# Reading a two-helix binder against a TerB family protein

The target is a TerB family tellurite resistance protein from Spirochaetales, shown here as a chain that may be one domain of the whole.

Target sequence: MFETDDKKQLFANWLWNVANADNNIAQEEIQIINNIGLALGLKEVKYKEIKQVVIDDVEKAFLLRELFRLAISDKDFADAEKNIIAKFIKEFEIDKEIVTATEKWANSYLENEKQYYNVINNLLVS

The starting design is a 66-residue minibinder with two long helices joined by a short loop.

Starting design: MSIEELYEEFRKLAREIIREARRRVTKIREKTGGKSKEFVKALMALFHLEAFLDRGLIGLRRLIQQ

Structure prediction before any mutation:
């Protein structure tokens, strides 16, 4: 999944689009994008013009998941970020049921992650 | 084997498990056409598996740092 450099660059470009939706990218968002790019095996994570890249439905859902996670983690899931994600959904023709399920998952994941880290930090570190 | 070595072996296994699970969800998509409730359920199961393994790795890393 996302095995080619073109697919990885597509992934990074859409993360950049969301993070820079209002033409102001925070340093925290740059670090998140860089960490994701390194996990994908990209040597350098920056926006690059690329040719049209085809991805499958599992890859579409995974990227959509990460776009929601980035946008929701910003506290202000702003209209600009919503518009960028809507453009992604339209461009890749992502099924409505997948969109709904993925957004619900991303919200639940982030809430559960906060609770998990609170427990771990309070119980395991003295 | 040290706890650090066990952590790295678990991390490698977790990545292999996730890679195989992703392949199986892709086959479900191919079988059902990508818009089926079966595919959506498989996708959400995959997301839960990925989250479970990631949280396990984070918890272990923090224990090692004590």
């Amino acid at each position: 999944m996302f095995e080619t450099d073109d697919k990885k660059q597509l992934f990074a470009n859409w993360l950049w689009n969301v993070a820079n939706a209002d033409n102001n990218i925070a340093q925290e968002e740059i670090q998140i994008i860089n960490n994701i790019g390194l996990a994908l095996g990209l040597k350098e994570v920056k926006y690059k013009e690329i040719k049209q890249v085809v991805i499958d439905d599992v890859e579409k859902a995974f990227l959509l998941r990460e776009l929601f996670r980035l946008a929701i983690s910003d506290k202000d899931f702003a209209d600009a970020e919503k518009n960028i994600i809507a453009k992604f959904i339209k461009e890749f023709e992502i099924d409505k049921e997948i969109v709904t399920a993925t957004e619900k998952w991303a919200n639940s994941y982030l809430e559960n992650e906060k609770q998990y880290y609170n427990v771990i930090n309070n119980l395991l570190v003295s | 084997m040290s706890i650090e070595e066990l952590y790295e072996e678990f991390r490698k296994l977790a990545r292999e498990i996730i890679r195989e699970a992703r392949r199986r969800v892709t086959k479900i998509r191919e079988k059902t056409g990508g818009k089926s409730k079966e595919f959506v359920k498989a996708l959400m199961a995959l997301f839960h598996l990925e989250a479970f393994l990631d949280r396990g790795l984070i918890g272990l890393r923090r224990l090692i740092q004590q």

Helix 2 does most of the touching. Its Phe47 sits among the target's Ala61, Phe62, Arg65 and Trp105, with Leu43 and Met44 close by. Further along, Ala51 and Arg55 reach the target's Tyr109, and Arg62 lies against Tyr117 and Ile120. Helix 1 adds Arg22 against Met1 and Arg29 beside the acidic Asp56 and Asp57. The structures and outcomes here are all computed, not measured: a model generates each interface, and scoring it gives the predicted effect on binding.

Each candidate below changes the working design, meaning the best one so far.

## 1. H48D

What happens when His48, in the middle of helix 2, becomes Asp? The candidate ranks better and becomes the working design. His48 both hydrogen-bonds to the target's Trp105 and lies against it; Asp48 keeps only the hydrogen bond. Some contacts near the end of helix 2 also disappear, so the contact list does not explain the gain. A charged side chain may simply make the stronger hydrogen bond.

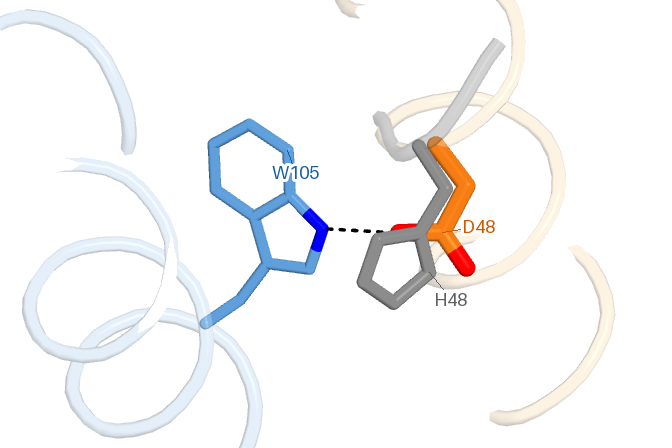
H48D beside the target's Trp105, with the old side chain in gray, the new one in orange and the target in blue. Throughout, dashed lines are the polar contacts of just the one model drawn; the text follows the consensus of the predictions, so the two can differ.

## 2. V25I, K37A, F39L and R62H

Can four substitutions spread over both helices be absorbed together? This candidate ranks far worse, and the working design stays. Before the change, Phe39 lies on the target's Asp57, Val58 and Ile98, while Val25, Lys37 and Arg62 make only light contacts. Afterwards the model finds no dependable placement, so there are no new contacts to read. Losing an aromatic ring at 39 may contribute, but nothing separates the four.

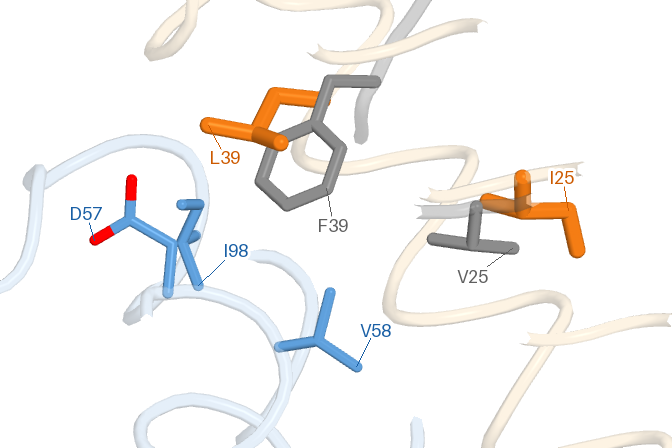
F39L and V25I near the target's Asp57, Val58 and Ile98, with the variant laid onto the earlier design's pose.

## 3. R22A and E50D

What if Arg22 on helix 1 shrinks to Ala while Glu50 on helix 2 shortens to Asp? The pair is predicted to boost binding, and both substitutions carry forward. Ala22 gives up the contact with the target's Met1. Asp50 keeps the salt bridge with Arg65 and now also touches Phe62, which Leu46 reaches too. The retained charge pairing plausibly helps, though the two changes are not tested apart.

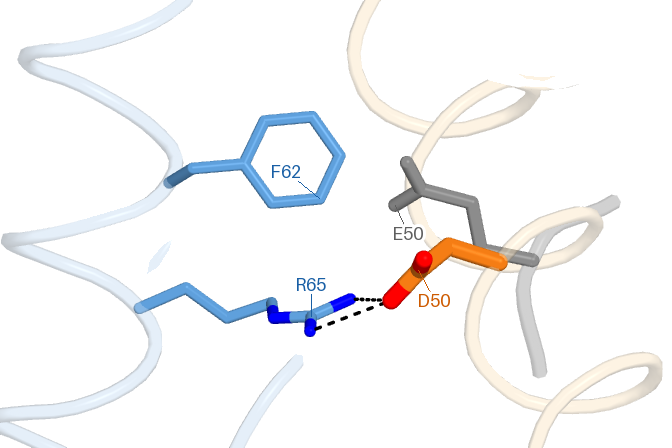
E50D beside the target's Phe62 and Arg65.

## 4. G34R

Does a long, positive side chain help in the loop, where Gly34 touches nothing? Taken alone, this substitution leaves predicted binding about level, so the working design keeps Gly34. Arg34 does form a salt bridge with the target's Asp95, as opposite charges should. At the same time, Arg55 loses its hydrogen bond to Asn112 and its contact with Tyr116, which may cancel the gain.

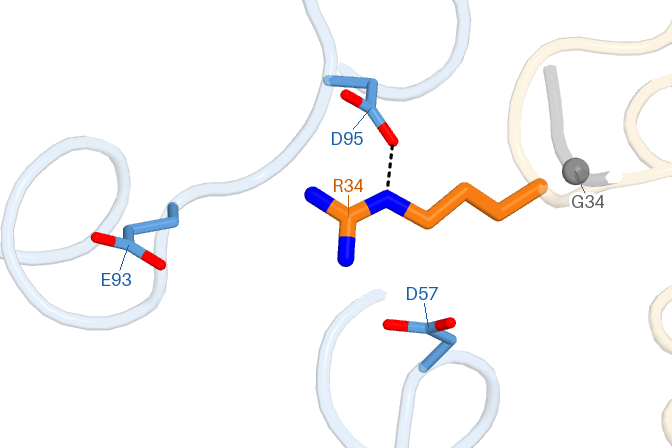
G34R near the target's Asp57, Glu93 and Asp95.

## 5. L46R and I58L

How does helix 2 respond to Arg at Leu46 and Leu at Ile58? The combination is computed to be strongly unfavorable and is dropped. Leu46 rests on the target's Phe62, whereas Arg46 finds no lasting partner; Ile58's light touch on Tyr117 goes as well. The whole pose shifts, and Arg29 loses its salt bridge with Asp57. A charged side chain is probably a poor stand-in for a greasy one beside Phe62.

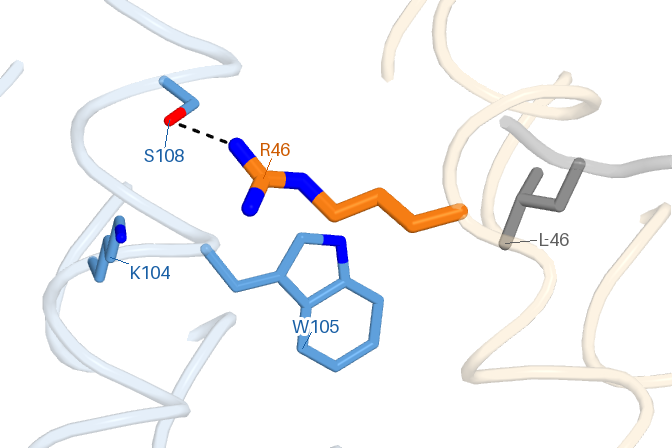
L46R near the target's Lys104, Trp105 and Ser108, with the old binder laid onto the new pose.

## 6. V40L, L46V, F47H and D50S

What if four neighbors along helix 2 change at once? Predicted binding drops steeply, and the working design stands. Phe47 is the best-connected of them, lying against the target's Ala61, Phe62, Arg65, Thr102 and Trp105, while its backbone hydrogen-bonds to Arg65. Asp50 holds a salt bridge with that same arginine. The new interface cannot be placed with confidence. Uncharged Ser50 could not keep the salt bridge, which may be part of the cost.

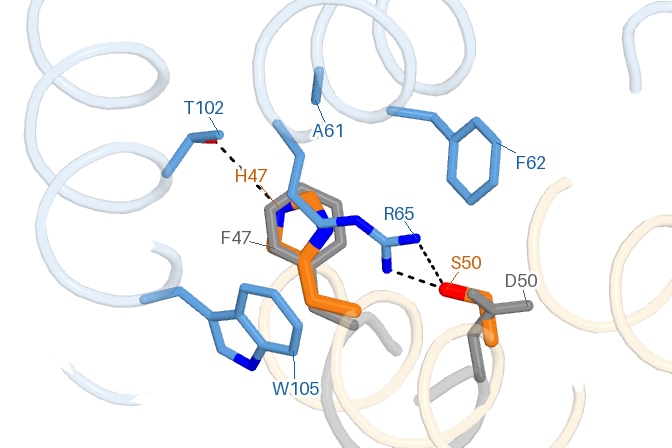
F47H and D50S among the target's Ala61, Phe62, Arg65, Thr102 and Trp105.

## 7. L46I and F47L

Would two greasy replacements, Ile for Leu46 and Leu for Phe47, serve as well? The candidate ranks far worse and is set aside. Both old side chains touch the target's Phe62, and Phe47 reaches well beyond it to Trp105. The model gives no trustworthy pose for the new pair. Leu is greasy but smaller than Phe and not aromatic, so it may fill this site less well, although L46I could share the blame.

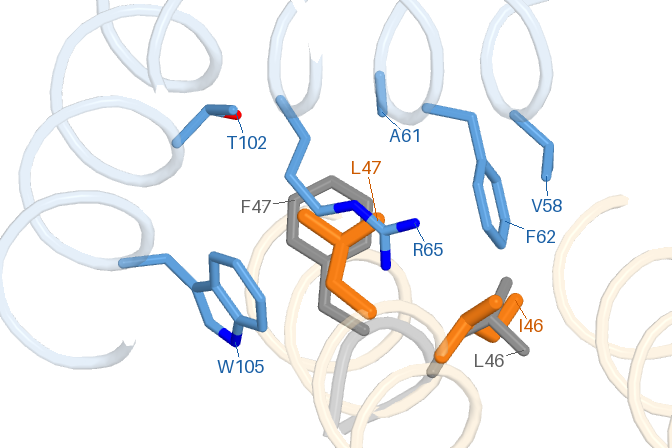
F47L and L46I near the target's Val58, Ala61, Phe62, Arg65, Thr102 and Trp105.

## 8. R29L and L43S

What follows from swapping a charge for grease on helix 1, and grease for a polar group on helix 2? This is predicted to impair binding badly, and neither substitution is kept. Arg29 forms salt bridges with the target's Asp57 and Asp95; Leu43 lies on Ala61. With the replacements, the modelled placement is unreliable. Leu29 cannot pair with those acids, a likely handicap, but L43S is tangled up in the result.

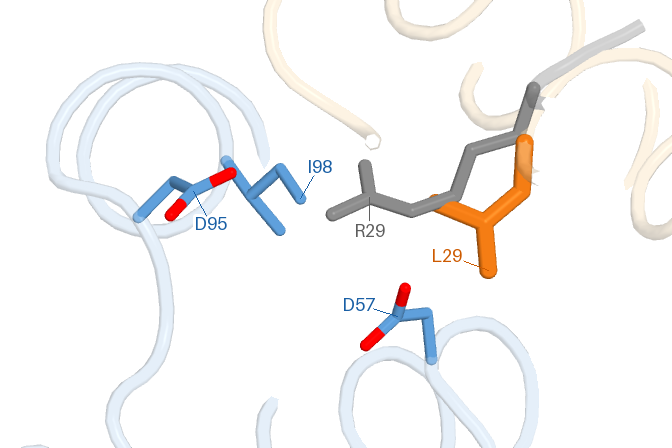
R29L near the target's Asp57, Asp95 and Ile98, with the variant laid onto the earlier design's pose.

## 9. M44I and D48V

Can branched, greasy side chains replace Met44 and Asp48? The candidate ranks far worse, so both originals remain. Met44 sits against the target's Ala101 and Trp105, but Ile44 only brushes Ala101. Val48 lies on Trp105 without the hydrogen bond Asp48 made, since its side chain has no polar group to make one. New contacts from Arg55, Ile58 and Leu63 do not make up the difference.

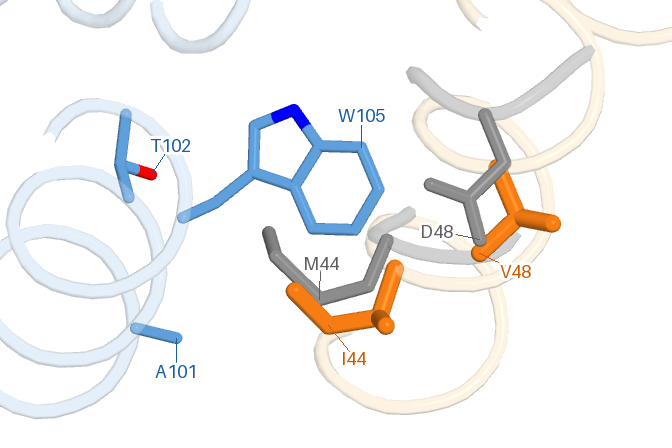
M44I and D48V beside the target's Ala101, Thr102 and Trp105.

## 10. L43F and R55N

What do a bulkier residue at Leu43 and a shorter one at Arg55 do? Together they are computed to be highly unfavorable, and the working design is unchanged. The binder settles in a different pose: Phe43 meets the target's Met1, Phe2, Leu40 and Phe62 instead of Ala61, and Asn55 hydrogen-bonds to Glu113 rather than Asn112. The larger ring may no longer fit the original site, but the pair cannot be untangled.

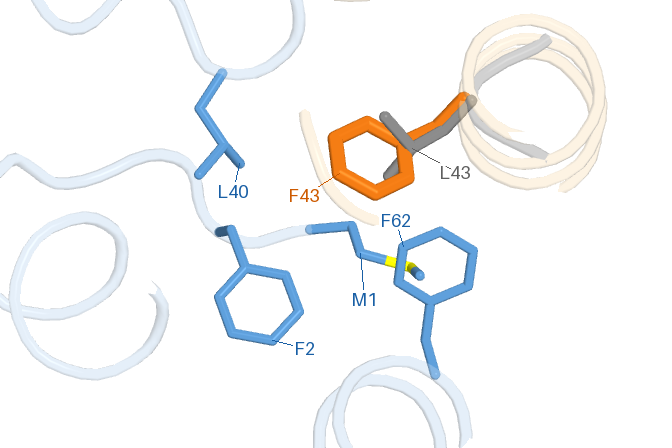
L43F near the target's Met1, Phe2, Leu40 and Phe62, with the old binder laid onto the new pose.

## 11. F47Y, D48R, A51I and R55A

Does the center of helix 2 tolerate Tyr47, Arg48, Ile51 and Ala55? Predicted binding falls sharply, and none is carried forward. Tyr47 keeps much of Phe47's contact and adds a hydrogen bond to the target's Thr102, and Ile51 still reaches Trp105 and Tyr109. However, Arg48 loses the hydrogen bond to Trp105, and Ala55 touches nothing. Ala is too small to replace Arg55's contacts with Asn112 and Tyr116, one plausible cause.

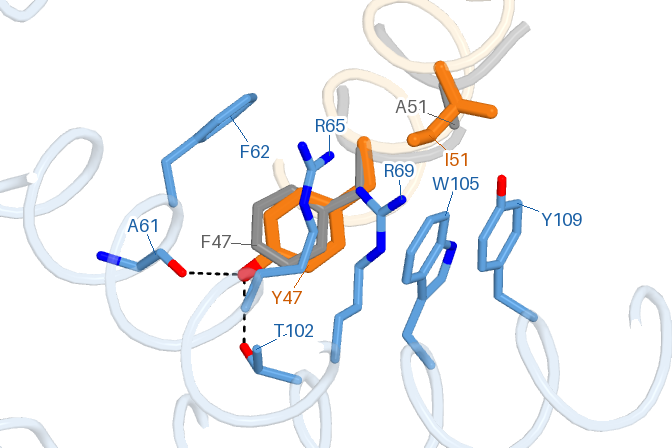
F47Y and A51I near the target's Ala61, Phe62, Arg65, Arg69, Thr102, Trp105 and Tyr109.

## 12. R29F, V40Y, D50K and R61G

What if two charged contacts are rewritten, along with Val40 and the unengaged Arg61? The candidate ranks far worse and goes no further. Arg29 pairs with the target's Asp57 and Asp95, and Asp50 with Arg65. No dependable pose emerges for the replacements. Lys50 would bring a positive charge toward a positive Arg65, which probably hurts, yet the other three changes remain possible contributors.

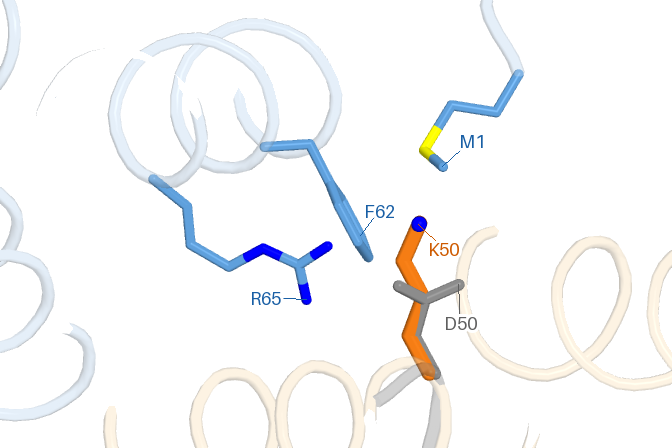
D50K near the target's Met1, Phe62 and Arg65, with the variant laid onto the earlier design's pose.

## 13. M44N and A51M

Can Met44 turn polar while Ala51 grows into Met? Binding is predicted to be greatly diminished, and the working design holds. Asn44 only grazes the target's Ala101 and Trp105, while Met51 still touches Trp105 and Tyr109. The hydrogen bonds from Phe47's backbone to Arg65 and from Arg55 to Asn112 also vanish. Polar Asn is likely a weak match for this greasy surface.

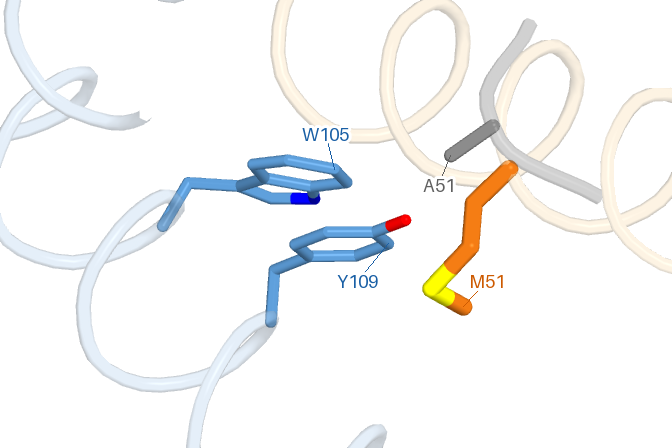
A51M beside the target's Trp105 and Tyr109.

## 14. R29N, L43Y, A51L and R55Y

How do Asn29, Tyr43, Leu51 and Tyr55 fare as a set? They rank far worse, leaving the working design as it was. The originals span the interface, from Arg29 at the target's Asp57 and Asp95 to Arg55 at Asn112 and Tyr116. The model cannot position the new version reliably. Two positive charges are lost, and Asn29 can no longer form a salt bridge, but blame cannot be divided among the four.

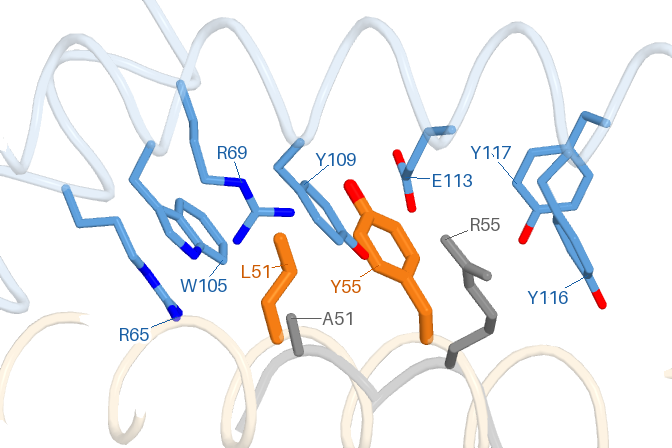
R55Y and A51L near the target's Arg65, Arg69, Trp105, Tyr109, Glu113, Tyr116 and Tyr117, with the variant laid onto the earlier design's pose.

## 15. G34R, F39Y, L57F and G59L

What if Arg34 returns, now joined by Tyr39, Phe57 and Leu59? The set is predicted to improve binding, and all four substitutions enter the working design. Arg34 again forms its salt bridge with the target's Asp95, and neighboring Lys35 now touches Glu97. Tyr39 stays on Ile98 but leaves Val58. Leu59 lightly meets Tyr116 and Ile120; Phe57 touches nothing. Added charge pairing in the loop may help, though G34R alone made little difference.

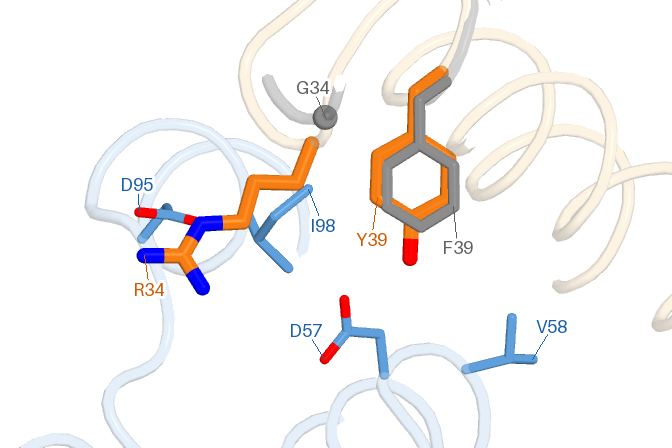
F39Y and G34R near the target's Asp57, Val58, Asp95 and Ile98.

## 16. R29H and R62Y

Can aromatic residues take over from Arg29 and Arg62? This candidate ranks worse, a clear loss rather than a collapse, and both arginines stay. His29 still touches the target's Asp57 but has no salt bridge. Tyr62 keeps Leu124 and loses Tyr117. Arg61 gains a hydrogen bond to Asn35, while Lys35 leaves Glu97. His carries a positive charge less readily than Arg, which may explain part of the drop.

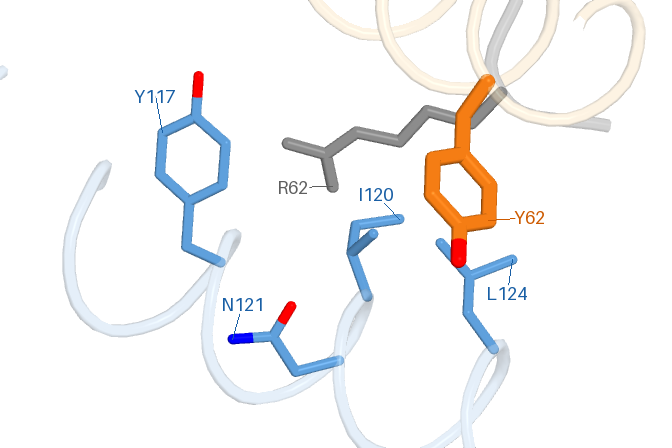
R62Y near the target's Tyr117, Ile120, Asn121 and Leu124.

## 17. L43F, L46F, F47Y and D48V

Does helix 2 accept more aromatic bulk at 43 and 46, with Tyr47 and Val48 alongside? The result is computed to be deeply unfavorable, so nothing changes. Leu43 and Leu46 lie on the target's Ala61 and Phe62, next to the well-buried contacts of Phe47. The new arrangement has no reliable pose. The extra bulk may crowd the site, but D48V also removes the means to hydrogen-bond with Trp105.

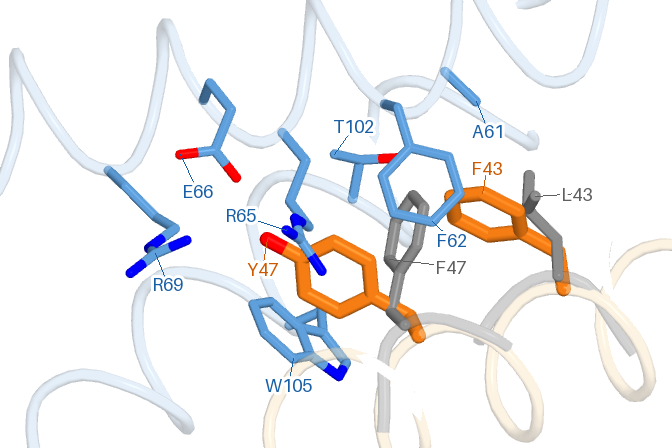
F47Y and L43F near the target's Ala61, Phe62, Arg65, Glu66, Arg69, Thr102 and Trp105, with the variant laid onto the earlier design's pose.

## 18. I3K and I64L

Can substitutions away from the interface matter? Lys replaces Ile3 near the start of helix 1, and Leu replaces Ile64 near the end of helix 2. The candidate ranks better, and both are kept. Neither position has a steady target contact before or after, so the contacts do not account for the gain. An effect on the binder itself is possible, but nothing here shows it.

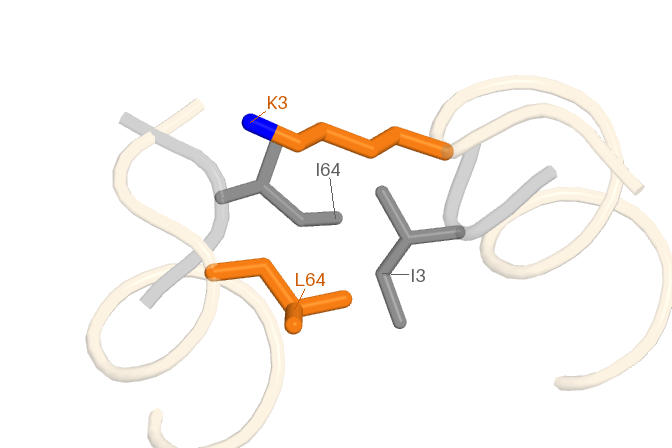
I3K and I64L, with the old binder laid onto the new pose and no target residue close enough to be drawn.

## The final design

This last candidate is the overall best, and it is predicted to bind far better than the starting design. It carries I3K, R22A, G34R, F39Y, H48D, E50D, L57F, G59L and I64L.

Final design: MSKEELYEEFRKLAREIIREAARRVTKIREKTGRKSKEYVKALMALFDLDAFLDRGFILLRRLLQQ

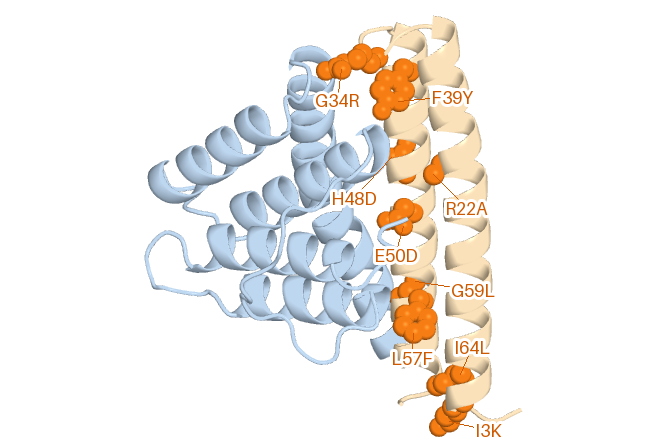
The whole final complex, with the target in pale blue, the binder in pale orange and the side chains that differ from the start as orange spheres.

## What this target wants from a binder

The predictions favor a helix with a greasy face and charged residues around it. At the center, Phe47 meets the target's Ala61, Phe62, Arg65, Thr102 and Trp105; every candidate that replaces it, with His, Leu or Tyr, ranks far worse. Leu43, Met44 and Leu46 extend that surface, and no replacement there succeeds, whether polar, charged, bulkier or merely reshaped. Ala51 suits the spot by Trp105 and Tyr109, where larger residues appear only in losing sets.

Charge should match the partner. An acid at 50 pairs with the target's Arg65, and Asp48 hydrogen-bonds to Trp105. Arg29 answers Asp57, and Arg34 answers Asp95, though Arg34 shows no clear benefit alone. Arg55 and Arg62 serve the far end, around Asn112, Tyr116, Tyr117 and Asn121. At 39, an aromatic residue against Ile98 is the safer choice.

What to avoid, then, is trimming Phe47, putting charge or polarity on the greasy face, and neutralizing or reversing the charged contacts. Most of these lessons come from substitutions made together, so they describe patterns, not proven single causes. Only H48D and G34R are tried alone, and whether any of these designs truly binds is still unknown.